Antibody swaps against Excisionase

The target is Excisionase: MSEIIQIVPSEWVTEDLLVKMTGLRPGTIARARKKSWLCGREYVHMSPDSIPKENSECLYNHKAIDQWVESLKKKQPGARQ

The starting antibody Fv, with its heavy chain (HC) and light chain (LC) each numbered sequentially: VH: QVQLQQPGTELVNPGASLKMSCKTSGYGFTYQIMHWVKQTPGQGLEWIGAIYALNGATSYSQKFKGKATLTTDTSSSTAYMQLSSLTSEDSAVYYCARQEHGAMYYWGQGTSVTVSS VL: QIVLTQSPSSLAVSVGEKVTLSCKSSQSLFDAKNDDDALAWYQQKSGRSPKLLLHWVDIRASGVPDRFTGSGSGTDFTLTISSVKAEDLAVYYCQQFYDSPYTFGGGTKLEIK

Modelled complex:
Amino acid sequence: MSEIIQIVPSEWVTEDLLVKMTGLRPGTIARARKKSWLCGREYVHMSPDSIPKENSECLYNHKAIDQWVESLKKKQPGARQ
Amino acid sequence: QVQLQQPGTELVNPGASLKMSCKTSGYGFTYQIMHWVKQTPGQGLEWIGAIYALNGATSYSQKFKGKATLTTDTSSSTAYMQLSSLTSEDSAVYYCARQEHGAMYYWGQGTSVTVSS
Amino acid sequence: QIVLTQSPSSLAVSVGEKVTLSCKSSQSLFDAKNDDDALAWYQQKSGRSPKLLLHWVDIRASGVPDRFTGSGSGTDFTLTISSVKAEDLAVYYCQQFYDSPYTFGGGTKLEIK
């Protein structure tokens, strides 16, 4: 009768939603993809039937990004090289 | 820590096929793009193609269409390249590389293929 | 396909000298969404696999010394080694990741006098 609908909990959100949820600006997000974040951890490129290009739309793992932000707070005793 | 492991040396007969592996470790293989690059002595680096582990989609340089076939096995975090109808022109070092930040960030040590005469 | 032309094809320099290597692309590598150019530089020492030095023109890969810097935009790109060390003996390749098929430059061989 009723089936169990397995909704895979999607931590993957669009950039627009990530901005609204976190307050990170698009420029910060782009720099983080290039320098701090890893594909498959904080973000993935949307490409259902082809190889993604670097300009393909991305989805973002909100929970991983929250953990990244927390890791920055733990390292705030002072700047070291 | 991402590491890529390739077999070191392959000696094969002309006309045969060869399937070589590239086993990765570390995170997130499913969402990764794996590249394959050919290098012959005295020549530069030549992009063969790439495969997206998530959906199996491939892209090939025109020169290698029909020569190379890329596959993955997500359960073992391994990418494969099969070369068909081998000739002496296929004797080269073949690298796998894993993409990050758009570039080929992590490289295997390469498989040296010699096609015997 | 996008052709990358590197110059010079080879050069020999003394330890401590500044080295500038050129890579020119047959079309613009500017990616408007990323507001950056899709170009990378690799170092390959004899008998070794390539090693990423720089991606997105000027972003150093992990562990790359700060004497390696990148610059340029559009079609003209430069790798600079501010003070060459003996261990910098290698072939240097540029590579575009703007569009498939991805392509490499022909390489520049750096020798130490």

Every structure and binding effect described here is a computational prediction, not a measurement.

Step 1 is HC E100D/LC I59V. HC E100, in CDR-H3, rests against target L38 and hydrogen-bonds to the backbone of target C39, while LC I59, in CDR-L2, leans on target K35. What consequence does the pair have for binding? Predicted binding becomes much weaker, and the starting design remains the current lead. Each side chain is one carbon smaller, yet both keep their partners, so the contacts do not explain the drop.

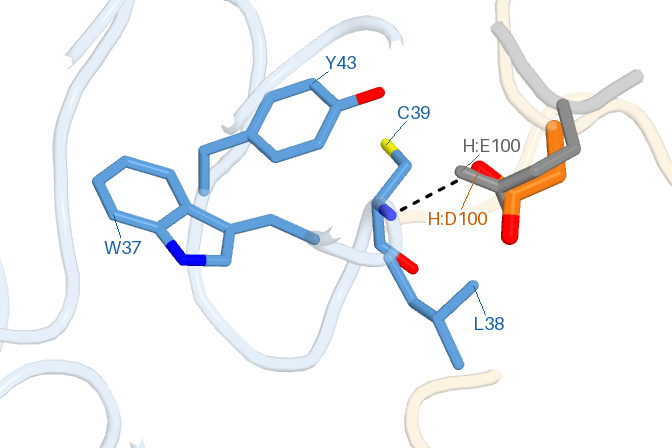
HC E100D beside target L38 and C39, with the old side chain gray, the new one orange and target residues blue. Only one of the repeated predictions is pictured each time, with dashes for its possible hydrogen bonds; a bond that most other predictions lack is treated as absent in the text.

Step 2 is LC N34Y, in CDR-L1, where the asparagine hydrogen-bonds with target R33, K34 and the E54 backbone. If we swap in tyrosine, does the binder hold the target any differently? Yes, it is predicted to hold on better, and this becomes the current lead. The tyrosine keeps the bonds to target R33 and E54 while settling against A30, R33, K34 and E54. Its ring probably helps by covering the carbon-rich stems of those charged side chains.

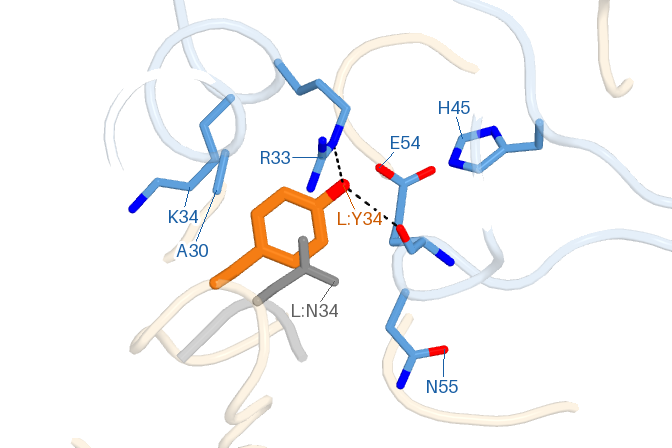
LC N34Y among target A30, R33, K34 and E54.

Step 3 is HC I33H/A57V. HC I33, in CDR-H1, lies against target I51 and P52, and HC A57, in CDR-H2, meets target S50. How does the variant compare with the current lead? It is predicted to bind far worse and is dropped. The histidine adds contact with target H45 and the valine with D49 and I51, but HC Y52 loses target I51 and HC N55 loses target P48. A polar ring may suit this greasy spot poorly, or the valine may crowd the target loop.

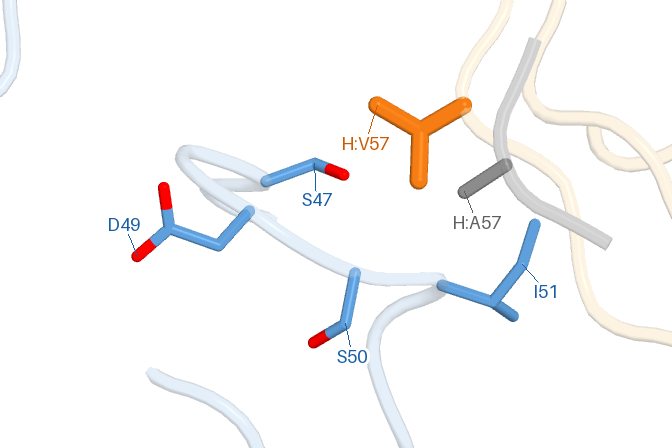
HC A57V next to target D49, S50 and I51.

Step 4 is HC Q99N/E100W, both in CDR-H3. The glutamine hydrogen-bonds to target E54, and the glutamate engages target L38 and C39. Does binding go down? Yes, predicted binding falls sharply, so the lead stands. HC N99 still reaches target E54, while the tryptophan touches L38 without bonding to C39. With step 1, this hints that the glutamate is hard to replace, although neither step changes it alone.

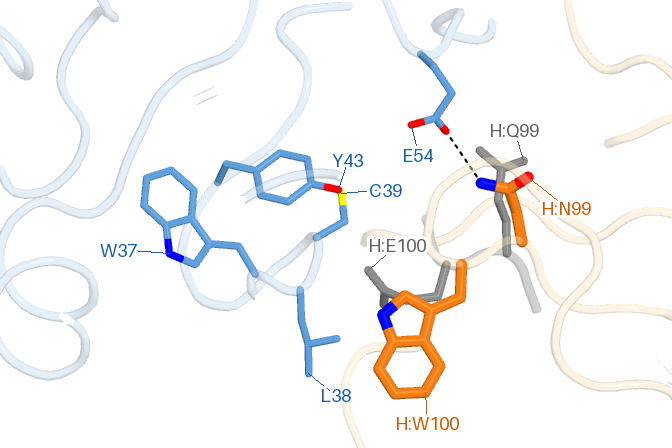
HC Q99N/E100W with target L38, C39 and E54.

Step 5 is HC A50F/LC H55W. HC A50, in CDR-H2, only grazes target I51, and the framework residue LC H55 only grazes target K34. Do these swaps make the binder less effective? Yes, far less effective in the prediction, and neither is kept. The model cannot place this variant reliably, so there are no new contacts to read. One possibility is that the larger rings lack room and disturb the neighbouring binder loops.

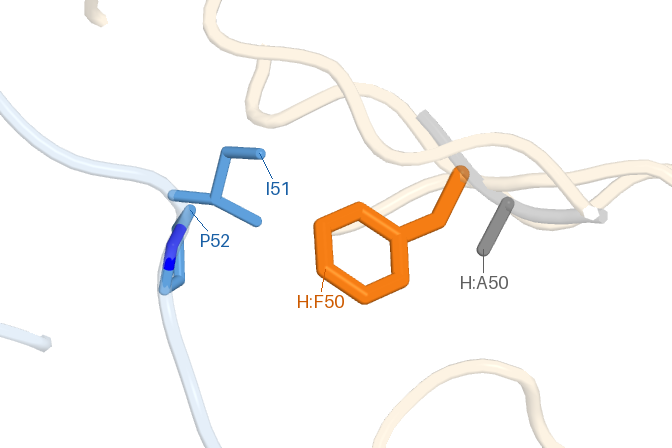
HC A50F near target I51 and P52.

Step 6 is LC Y34Q, replacing the ring that covers target A30, R33, K34 and E54. What does this do to binding? Predicted binding weakens, so the tyrosine stays. Glutamine makes the same hydrogen bonds as the original asparagine but gives up the broad packing. Since both amides trail tyrosine, the ring's surface seems to be what sets it apart.

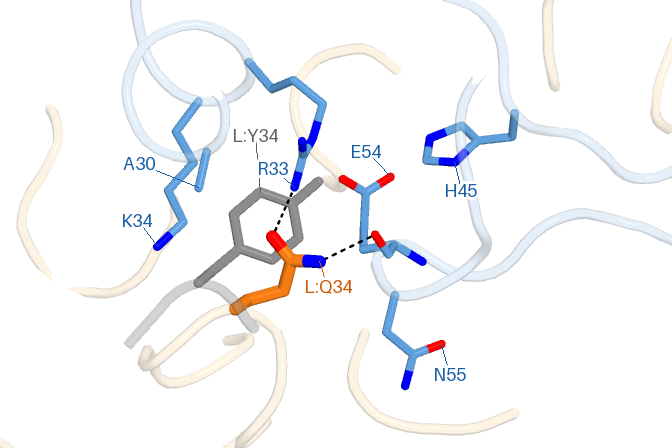
LC Y34Q among target A30, R33, K34 and E54.

Step 7 is HC S59A/LC D36G. HC S59, in CDR-H2, brushes target I51, and LC D36, in CDR-L1, forms a salt bridge with target K34. With these swaps in, does the grip change? Yes, it is predicted to loosen, and the pair is set aside. The alanine remains at the fringe, the glycine loses the salt bridge, and LC Y34 slips off target A30. Lost charge, a more flexible loop or the HC swap could each be responsible.

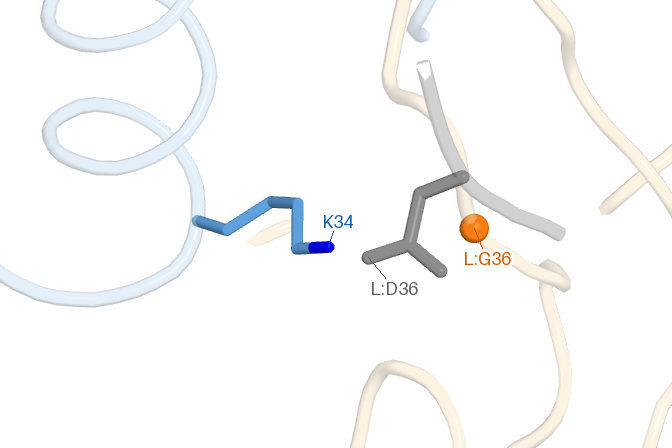
LC D36G opposite target K34.

Step 8 is LC D31N, in CDR-L1, where the aspartate sits against target N55. How does this variant measure up to the current lead? It is predicted to bind worse and is not kept. The asparagine makes only glancing contact with target E54 and N55, and HC I33 and Y52 both lose target I51. Because the swap preserves size while removing a negative charge, that charge may help position the loop.

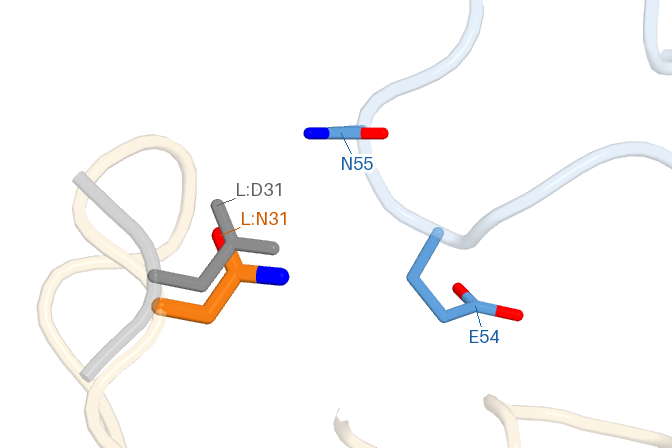
LC D31N near target E54 and N55.

Step 9 is LC D36S, changing only the aspartate that pairs with target K34. Does binding drop? No, predicted binding stays about level, and the lead keeps its aspartate. Serine hardly reaches target K34, but backbone hydrogen bonds appear from LC Y34 to target K34 and from HC G102 to target E54. The salt bridge therefore looks dispensable, which points to glycine itself or the HC swap as the trouble in step 7.

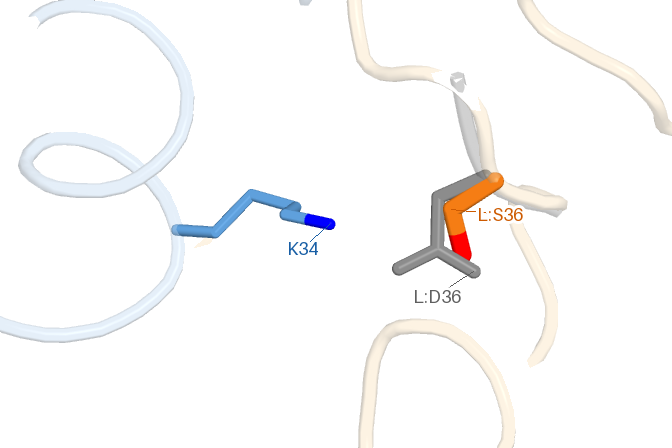
LC D36S opposite target K34.

Step 10 is HC I33L/LC I59L. The first isoleucine contacts target I51 and P52, the second target K35. Do two leucines make the binder less effective? No, it is predicted to be about equally effective, and the lead is unchanged. HC L33 retains target I51 but not P52, and LC L59 retains target K35, so similar hydrophobic bulk seems sufficient. Several hydrogen bonds vanish, including the one from HC E100 to target C39, suggesting that its loss alone does not account for step 4.

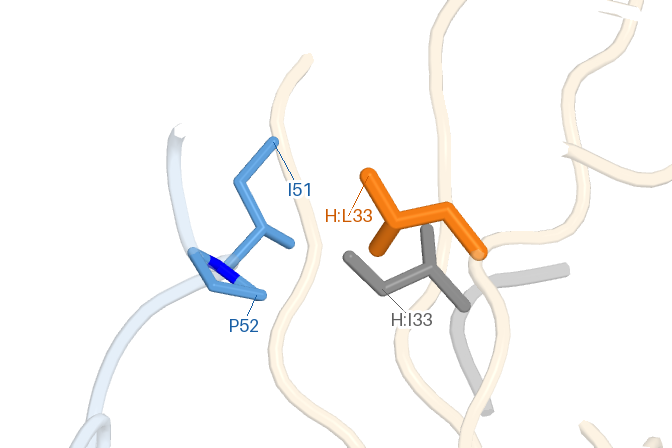
HC I33L beside target I51 and P52.

Step 11 is HC Y31F, in CDR-H1, where the tyrosine lies over target G40 and V44. What follows from removing its hydroxyl? Predicted binding is essentially unchanged, and the lead retains tyrosine. Phenylalanine covers the same two residues, so the ring probably does the work here.

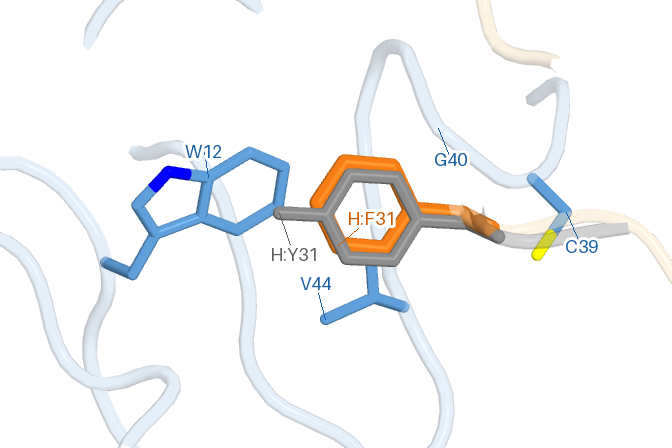
HC Y31F beside target G40 and V44.

Step 12 is LC Y34F/F97L. The tyrosine spans target A30, R33, K34 and E54, with hydrogen bonds to R33 and the E54 backbone, while LC F97, in CDR-L3, presses on target E54. Does this variant hold the target any differently? Yes, it is predicted to hold on better, and both swaps enter the current lead. LC F34 gives up those two bonds, extends its packing to target N55 and bonds to target K34 through its backbone. LC L97 has no lasting target contact, and LC K33 gains a salt bridge with target E15. This fits a preference for ring packing at LC position 34, though neither swap can be credited alone.

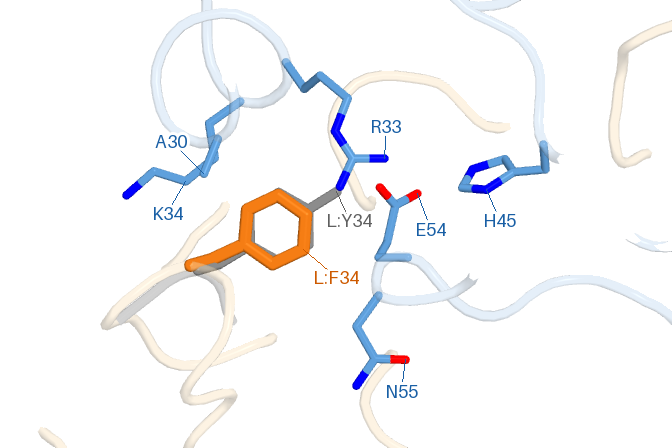
LC Y34F among target A30, R33, K34, E54 and N55.

Step 13 is LC D36L/Y98I. The aspartate pairs with target K34, and the CDR-L3 tyrosine just brushes target K53. How does the result compare with the current lead? It is predicted to bind far worse and is discarded. The leucine rests on target K34 and the isoleucine stays marginal, while HC H101 loses its hydrogen bonds to the backbone of target R33 and K34. As serine is tolerated at LC position 36, leucine's greasy bulk may be displacing CDR-H3, though the missing tyrosine could also matter.

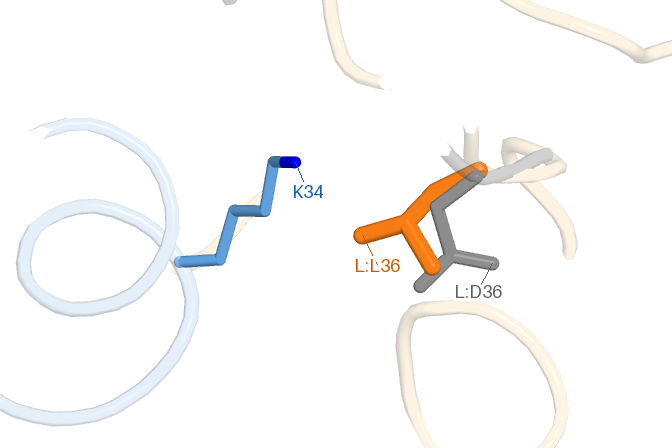
LC D36L opposite target K34.

Step 14 is LC D31E/Y102G. In the current lead, the aspartate touches and hydrogen-bonds to target N55, while LC Y102, in CDR-L3, scarcely reaches target K53. Does binding fall? No, it is predicted to stay roughly level, and the lead remains as it is. Glutamate preserves both interactions with target N55, and glycine makes no stable target contact. Set beside step 8, this suggests that charge matters more than exact length at LC position 31.

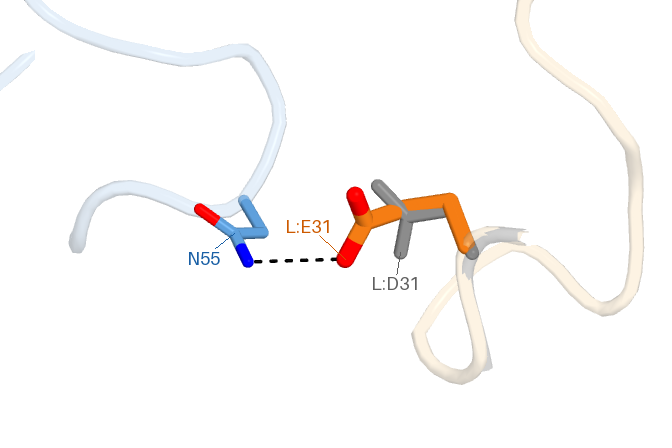
LC D31E next to target N55.

Step 15 is HC Q99E/A103P, both in CDR-H3. The glutamine hydrogen-bonds to target E54, and the alanine has no consistent target partner. Does the pair leave the binder less effective? Yes, it is predicted to be much less effective and is not adopted. HC E99 puts a negative charge beside target E54, and HC E100 and H101 lose their bonds to the backbone of target C39 and K34, respectively. Repulsion is a likely cause, but proline, though still away from the target, may also distort the loop.

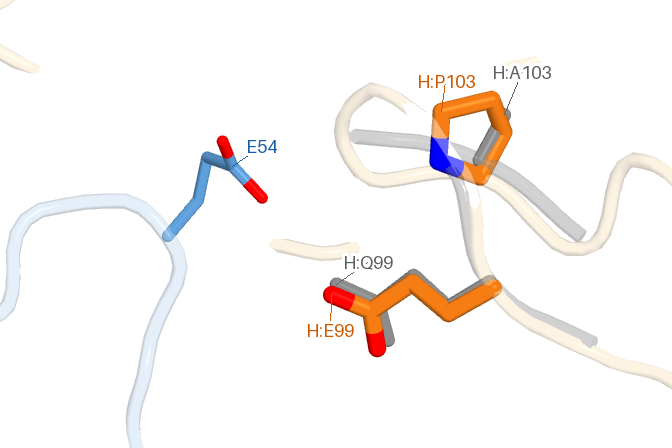
HC Q99E/A103P with target E54.

Step 16 is HC I33Y/LC D31S. The isoleucine sits on target I51 and P52, and the aspartate bonds to target N55. What is the consequence for binding? Predicted binding becomes much weaker, so the lead holds. The tyrosine keeps both contacts and adds a hydrogen bond to the backbone of target P52, while the serine loses target N55 and HC G102 loses its bond to target E54. Removing the acid may hurt as it seems to in step 8, and the ring may be too large for its site.

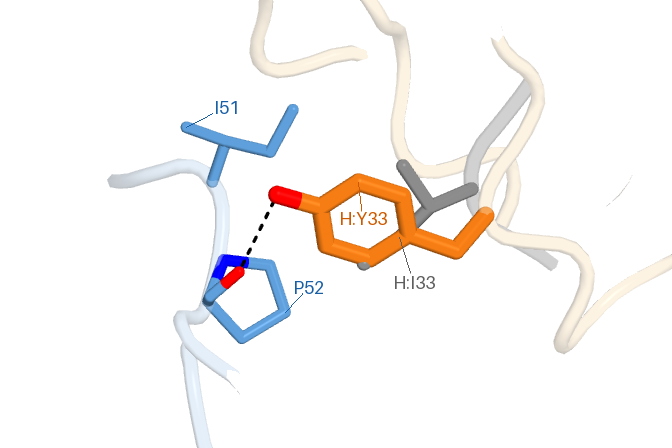
HC I33Y beside target I51 and P52.

The best design overall carries LC N34F/F97L relative to the start and is predicted to bind better than it, with moderate confidence in the modelled interface: VH: QVQLQQPGTELVNPGASLKMSCKTSGYGFTYQIMHWVKQTPGQGLEWIGAIYALNGATSYSQKFKGKATLTTDTSSSTAYMQLSSLTSEDSAVYYCARQEHGAMYYWGQGTSVTVSS VL: QIVLTQSPSSLAVSVGEKVTLSCKSSQSLFDAKFDDDALAWYQQKSGRSPKLLLHWVDIRASGVPDRFTGSGSGTDFTLTISSVKAEDLAVYYCQQLYDSPYTFGGGTKLEIK

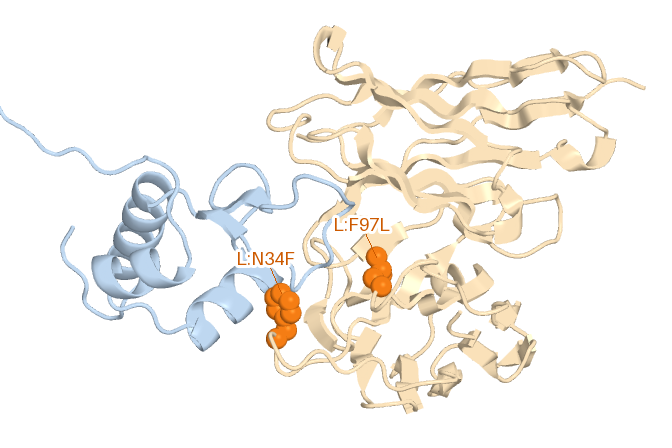
The whole final complex, with the target pale blue, the binder pale orange and the side chains that differ from the start as orange spheres.

Against Excisionase, the predictions favor an aromatic ring at LC position 34, lying between the target's helical A30, R33 and K34 and its loop residue E54. Tyrosine outperforms both amides, and phenylalanine together with LC L97 does best. Nearby, they favor an acid at LC position 31, facing target N55, and accept aspartate or serine at LC position 36. LC K33 and D99 pair with target E15 and K53, and LC W56 touches target K34 and E54, though these three are untested.

On the heavy chain, the predictions favor leaving CDR-H3 intact, with HC Q99 bonding to target E54, HC E100 meeting target L38 and C39, and HC H101 holding the backbone of target R33 and K34. Tyrosine or phenylalanine serves at HC position 31, and isoleucine or leucine at HC position 33 and LC position 59. HC Y52 and N55, also untested, bond to the target backbone between H45 and S50.

The predictions disfavor an amide at LC position 31 or 34. With less certainty, because these come from paired swaps, they also disfavor an acid at HC position 99, replacing HC E100, rings at HC position 33, glycine or leucine at LC position 36, and added bulk at HC position 50 and LC position 55.